Swapping side chains on a minibinder for histidinol-phosphatase

The starting design is a 66-residue minibinder that lays three helices against histidinol-phosphatase from a Thermoproteota archaeon. All structures and binding outcomes here are computed predictions, not measurements.

Target sequence: MVAGMVREVSIMDLHVHTVYSRDSVIPPQLVASYARVVASLDGIAITDHNTLEGWRRAARSMKEGEFLLIPGVELEFPEGELLLYGIEELPKRFSAADAIDYAREAGGVVAAPHPFDSRRKGIAELVYSLSLDAIEVINARSSKKANSMAAAAARSLGAARLGSSDAHTPIEIGRAVTVFRRRVDSLDDFVRYILSRDTVAAWGGVLFGARRIRVR

Starting binder: MDEDEDEDERQFGGMTTADVVRSLRDMIRPFLIVLARDPGITADDVEAFIRAQLRYVRRFLRYRAR

Co-folded model of the target and the binder:
Amino acid sequence: MVAGMVREVSIMDLHVHTVYSRDSVIPPQLVASYARVVASLDGIAITDHNTLEGWRRAARSMKEGEFLLIPGVELEFPEGELLLYGIEELPKRFSAADAIDYAREAGGVVAAPHPFDSRRKGIAELVYSLSLDAIEVINARSSKKANSMAAAAARSLGAARLGSSDAHTPIEIGRAVTVFRRRVDSLDDFVRYILSRDTVAAWGGVLFGARRIRVR
Amino acid sequence: MDEDEDEDERQFGGMTTADVVRSLRDMIRPFLIVLARDPGITADDVEAFIRAQLRYVRRFLRYRAR
């Protein structure tokens, strides 16, 4: 056996709000810098409430290179909230079921954020019927009990497991993370690895500077 | 309650003055790290940081005055 083989992973925070969500104080222009320099992440998804504009503004400020910015949005429905990734236009119809179909047709993926957090608009038991690709099993702003219930649902459903900060201030970015067991070099990799359940949800380390969380 | 008042209550409801001061500190500290370590930070980035802090403080003072 060849000992010491290290596989490079990608560590991302897939649930971050900017000032395009009125309850956040994070300028989208600074999200990539905070994520890369302070939180030592390999990528991020901006998931502002009901708008892609936070992502668009951040993308306009991005330099090409070594940091991955995923298009994302947190859509609100009467039933609760959904995270849509990998879409660049909002769906025109607003039911949760329509948004799921739209995202998949567009080549993206759909996750349930904080599904059992009663203080937020979690979809609760609908997680079992909406046919989602992923479930946020660690939300850094949720209670341990709410996160445990989400993890149980993900296990029961065989859904991809996400960990995220739900950051509304810069210090929160990276408090919980999604670890992709393979390097994510593109949006296509991101989608493919979520659909193949090649992720682990984890609490982020309190690591500043260049240090990274590694998964073997 | 209109949409702006709902958002202010969501953000500031139940917060003490000490909580707001902590939030400002939590915005400033990461920015100082970025400023020190990211040579790509522009004047526009600094302005965006300052405007976000100013907006946050103005919203809090309006909320508290009610």

The binder's first helix meets a target loop at Arg22 and Asp23. Its second covers a largely nonpolar patch that includes target Leu30, Tyr34, Val38 and Ile171, and its third runs past target Val19, Val25 and Pro27. Each round alters the best design so far, called the template.

Round 1 makes two swaps in the binder, Val34Tyr and Phe49Leu, and the predicted outcome is a large decline in binding. In the template, Val34 on the second helix rests against target Ser33 and Tyr34, while Phe49 on the third grazes target Pro27, Leu30 and Tyr34. The variant cannot be placed reliably. Tyrosine may crowd the interface or leucine may leave a gap, but their effects cannot be separated.

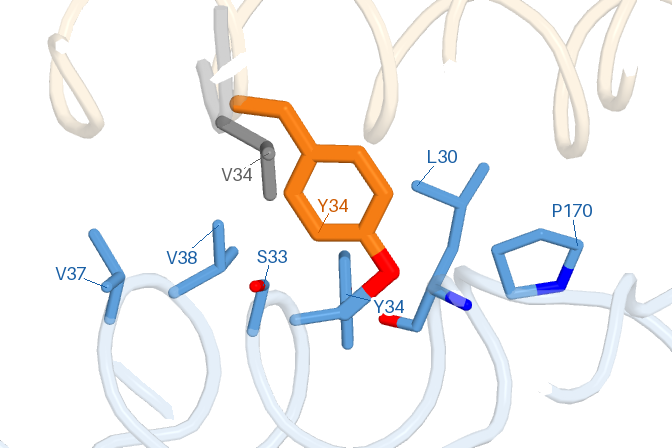
Val34Tyr, with the old side chain gray, the new one orange, and target residues including Ser33 and Tyr34 blue. The close-ups each come from a single predicted structure, whose polar contacts are dashed; some don't hold up in repeat predictions, and the text doesn't count them.

By the model's reckoning, the Pro30Val variant of round 2 is a stronger binder than the template. On the second helix, proline lies against target Tyr34, Pro170 and Ile171, and valine trades Pro170 for Val38. Nearby contacts shift too, with binder Val34 reaching target Val37 and binder Ile33 leaving target Val38. Valine probably suits this nonpolar patch while restoring a helical backbone hydrogen bond that proline cannot donate. The swap is kept.

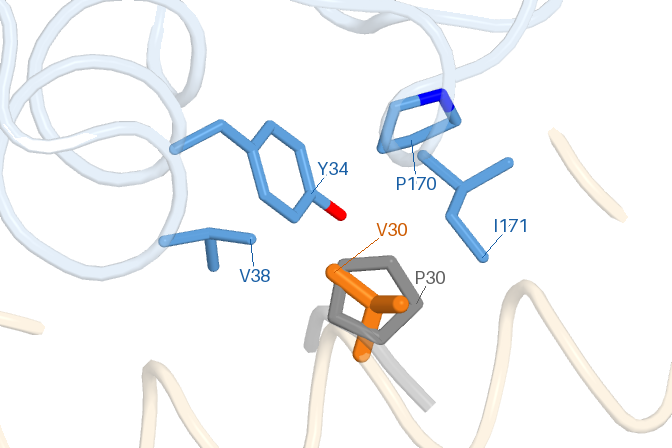
Pro30Val beside target Tyr34, Val38, Pro170 and Ile171.

Consider Arg29Lys in round 3. Predicted affinity is neither raised nor lowered. The second-helix arginine has no steady partner, whereas lysine touches target Val215 and hydrogen-bonds to the backbone of Arg216. These residues end the target chain and may be too mobile to offer much grip. The template stays.

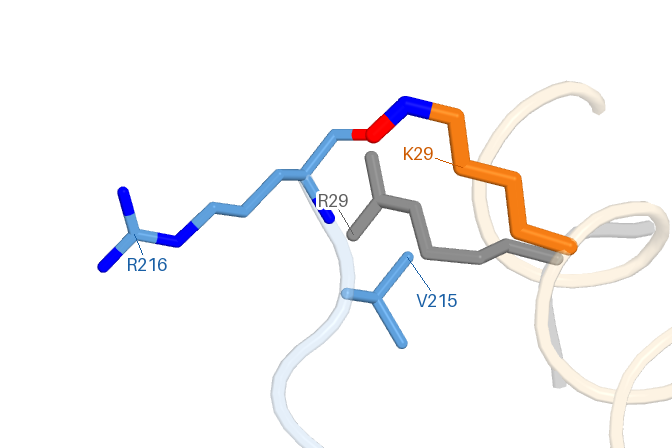
Arg29Lys with target Val215 and Arg216.

Round 4, Arg25Ile, brings no real departure from the template in computed affinity. Neither side chain at this second-helix position holds a contact with the target. Binder Arg55 gains backbone hydrogen bonds to target Arg22 and Ser24 without evident benefit, and the swap is dropped.

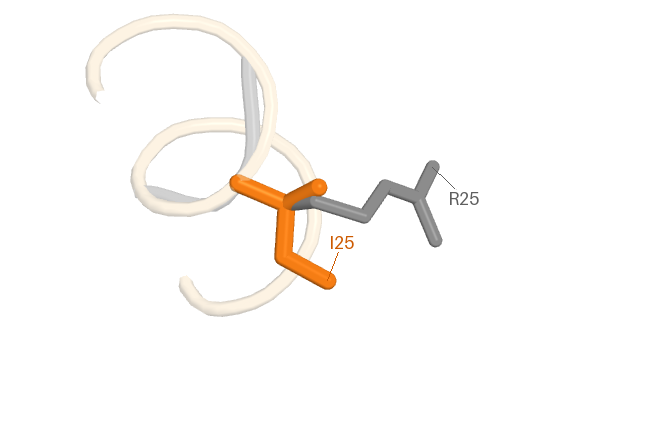
Arg25Ile, with no target residue near enough to draw.

According to the prediction, Val30Leu in round 5 makes the binder no better or worse at holding the target. Leucine keeps valine's contacts with target Tyr34, Val38 and Ile171 and adds Pro170, while binder Asp8 loses its salt bridge to target Arg22. The patch seems to accept either aliphatic side chain, and valine stays.

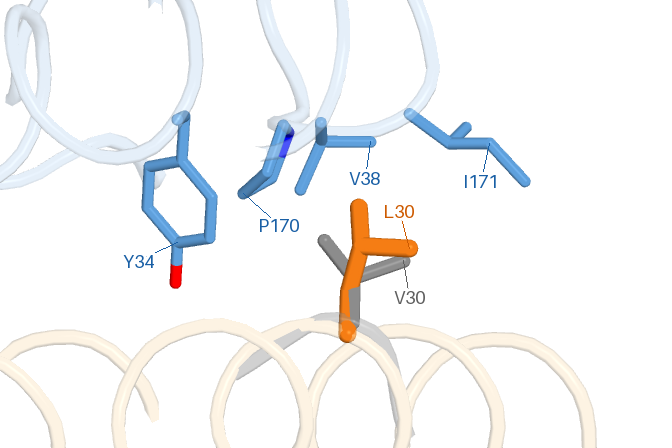
Val30Leu beside target Tyr34, Val38, Pro170 and Ile171.

For modelled binding, Phe49Trp in round 6 is harmful. Where phenylalanine only brushes the target, tryptophan presses on its Leu30 and hydrogen-bonds to its Tyr34. These added contacts do not explain the decline, though the larger ring may strain the binder's own packing. Phenylalanine is retained.

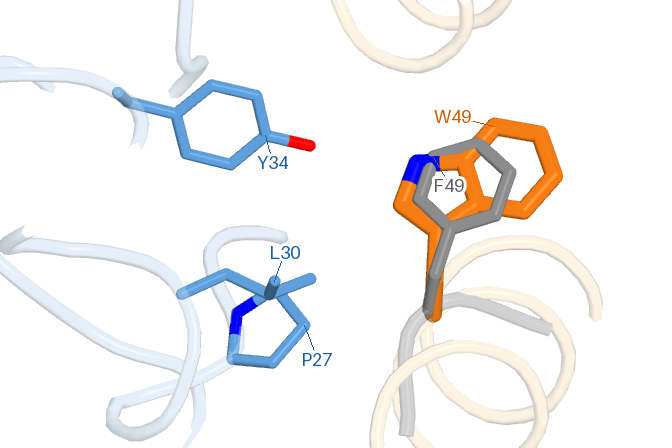
Phe49Trp with target Pro27, Leu30 and Tyr34.

Round 7 makes the swap Val30Arg, and the predicted outcome is a decline. Arginine still reaches target Val38 and Ile171 but loses Tyr34, and contacts along the binder's first helix rearrange. A charged group is probably costly on a nonpolar patch that accommodates valine and leucine. The template is unchanged.

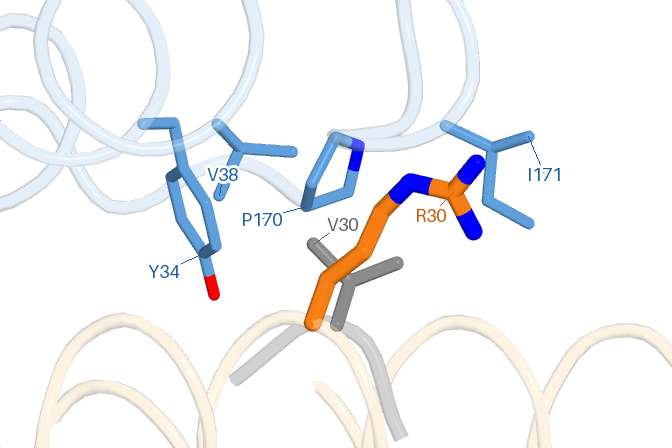
Val30Arg beside target Tyr34, Val38, Pro170 and Ile171.

In round 8, the model rates the Glu7Gln variant about as good a binder as the template. Both first-helix side chains lean on target Arg22, and glutamine adds a hydrogen bond to it. That bond may simply offset the lost charge attraction. Glutamate stays.

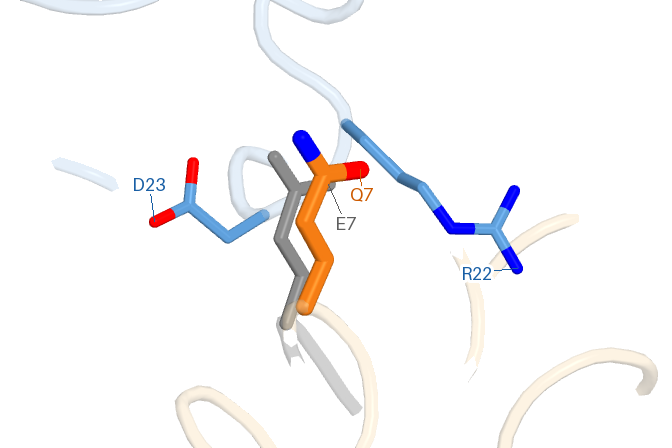
Glu7Gln with target Arg22 and Asp23.

Take Gly13Arg and Ala43Arg together in round 9. Predicted affinity is raised. Position 13 lies in a binder loop and position 43 in the third helix, and neither has a lasting target contact before or after. Elsewhere, binder Ile33 regains target Val38, binder Ala48 settles on target Pro27, and binder Arg55 bonds to the backbone of target Arg22. The benefit is presumably indirect, through the binder's shape or charge, and cannot be assigned to either swap alone. Both enter the template.

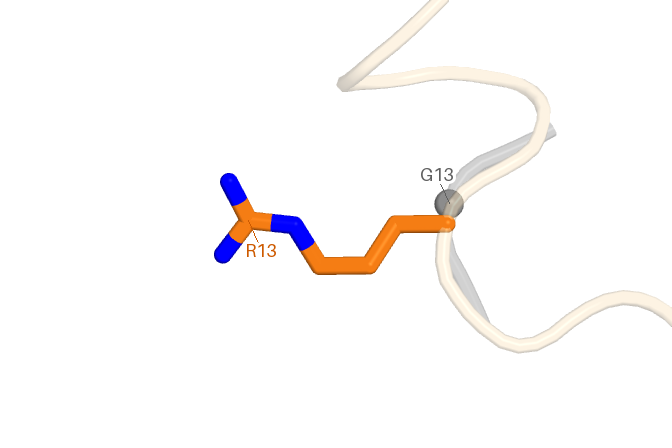
Gly13Arg, with no target residue near enough to draw.

Round 10 repeats Arg29Lys on the new template, and computed affinity is essentially unchanged. This time neither arginine nor lysine engages the target, which fits the view that the earlier chain-end contacts matter little. Arginine remains.

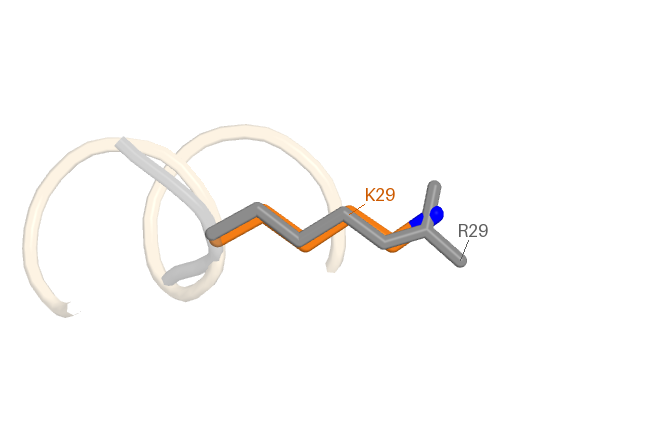
Arg29Lys, with no target residue near enough to draw.

In round 11, Arg37Val with Ala48Phe is predicted to make the binder far worse at holding the target. In the template, second-helix Arg37 lies against target Val37 and bonds to its backbone, while third-helix Ala48 fits against target Pro27 and Gln29. No dependable bound arrangement emerges for the variant. Valine cannot make arginine's side-chain hydrogen bond, and phenylalanine may not fit alanine's space, so either could be responsible. Both are discarded.

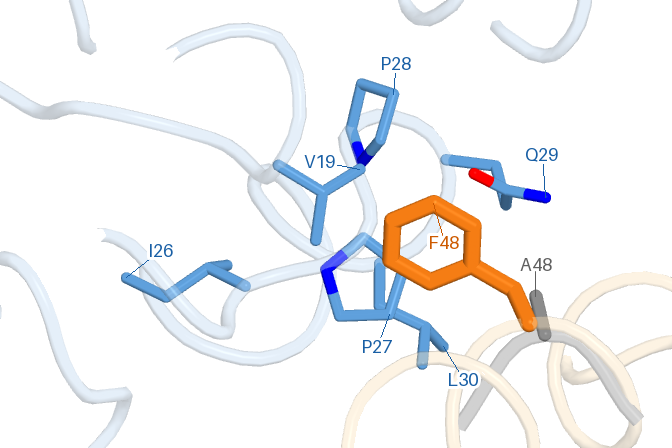
Ala48Phe laid onto the earlier design's pose, near target residues including Pro27, Gln29 and Leu30.

For predicted binding, Gln53Glu in round 12 is very harmful. The third-helix glutamine just skims target Val25, and glutamate makes no steady contact. Binder Ile33 also leaves target Val38, and binder Glu7 comes close to the like-charged target Asp23. So faint an original contact hardly explains the loss, but a negative charge may be poorly tolerated at this spot. Glutamine stays.

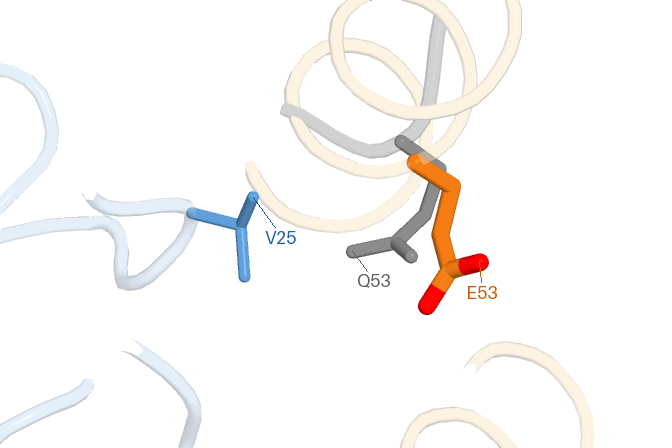
Gln53Glu with target Val25.

Round 13 introduces Phe31Val, and the computed outcome is a large decline. Both second-helix side chains touch target Leu30, but the variant sits on the target differently. The aromatic ring may supply bulk that holds the helices in their binding orientation. The swap is rejected.

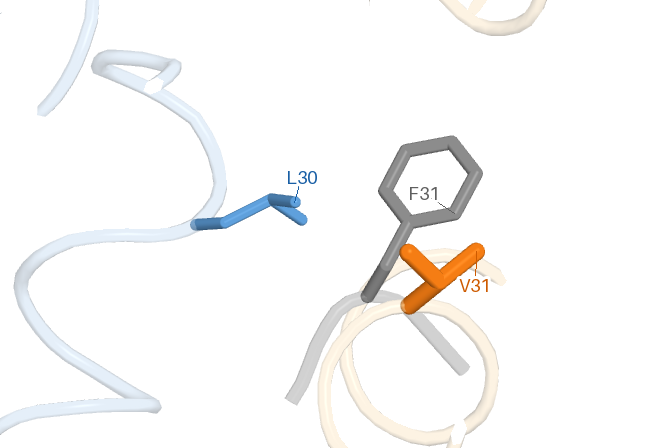
Phe31Val beside target Leu30, with the old binder laid onto the new pose.

By the model's estimate, the Asp38Thr variant of round 14 binds about as well as the template. From the loop after the second helix, aspartate hydrogen-bonds to target Ser33 and forms a salt bridge with Arg36, whereas threonine only grazes target Ser33 and Val37. Those polar links may be worth little in competition with water, or new contacts from binder Arg55 to target Val19 and Ser21 may compensate. Aspartate is retained.

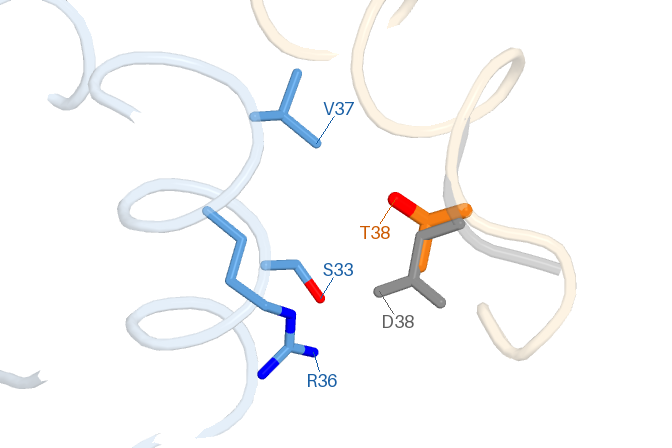
Asp38Thr with target Ser33, Arg36 and Val37.

Consider Phe31Gly in round 15. Predicted affinity is sharply lowered. The side chain that met target Leu30 is gone, and the binder finds no reliable placement. Glycine can also loosen a helix, but valine's similar result suggests that loss of the large ring is the shared problem. Phenylalanine stays.

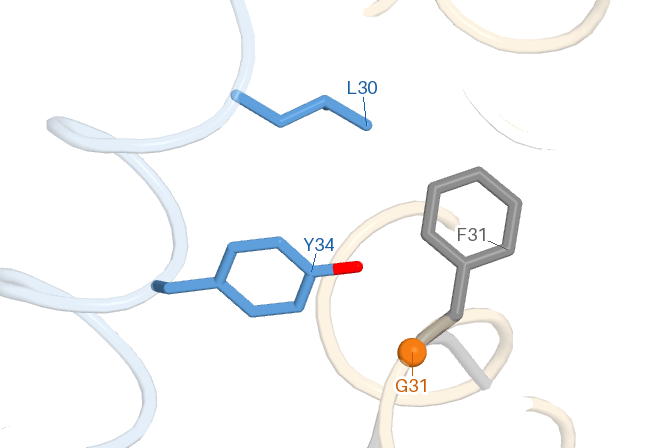
Phe31Gly laid onto the earlier design's pose, with target Leu30 and Tyr34.

Round 16, Met27Asn, gives an improvement over the template in computed affinity. Methionine on the second helix lies against target Val25 and Pro170, while asparagine only brushes these and Thr169. Around it, binder Val30 reaches target Pro170, binder Ala52 meets target Val25, and binder Gln53 hydrogen-bonds to the backbone of that same valine. The shorter side chain may let its neighbours settle closer. The swap is kept.

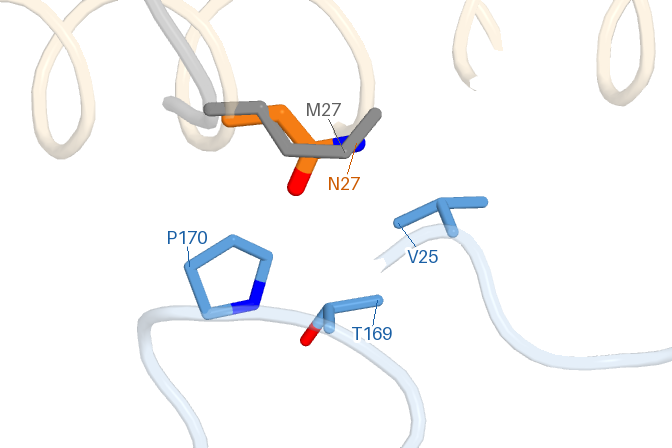
Met27Asn with target Val25, Thr169 and Pro170.

The best design carries Gly13Arg, Met27Asn, Pro30Val and Ala43Arg. It is predicted to bind far better than the starting design, with a confidently modelled interface.

Final binder: MDEDEDEDERQFRGMTTADVVRSLRDNIRVFLIVLARDPGITRDDVEAFIRAQLRYVRRFLRYRAR

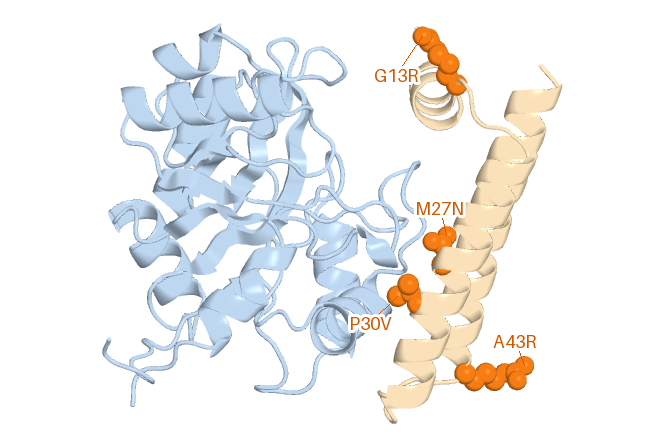
The final complex, with the target pale blue, the binder pale orange, and side chains that differ from the start as orange spheres.

Against this target, the predictions favor a nonpolar face on the binder's second helix: valine or leucine at 30 for target Tyr34, Val38 and Ile171, and phenylalanine at 31 for target Leu30, with Ile33 and Val34 alongside. Asparagine is preferred to methionine at 27. On the third helix, the small Ala48 and Ala52 cover target Pro27, while Gln53, Arg55 and Arg59 hydrogen-bond to the target's backbone between Val19 and Val25. Acidic first-helix residues meet target Arg22, although binder position 7 tolerates a neutral side chain, as does loop position 38. Arginines at 13 and 43 are favored as a pair.

The predictions argue against proline or arginine at binder position 30, a small residue at 31, tryptophan at 49 and glutamate at 53, and against the pairs Val34Tyr with Phe49Leu and Arg37Val with Ala48Phe. Extra contacts from one side chain are a poor guide here, so judge each swap by how the whole interface settles around it.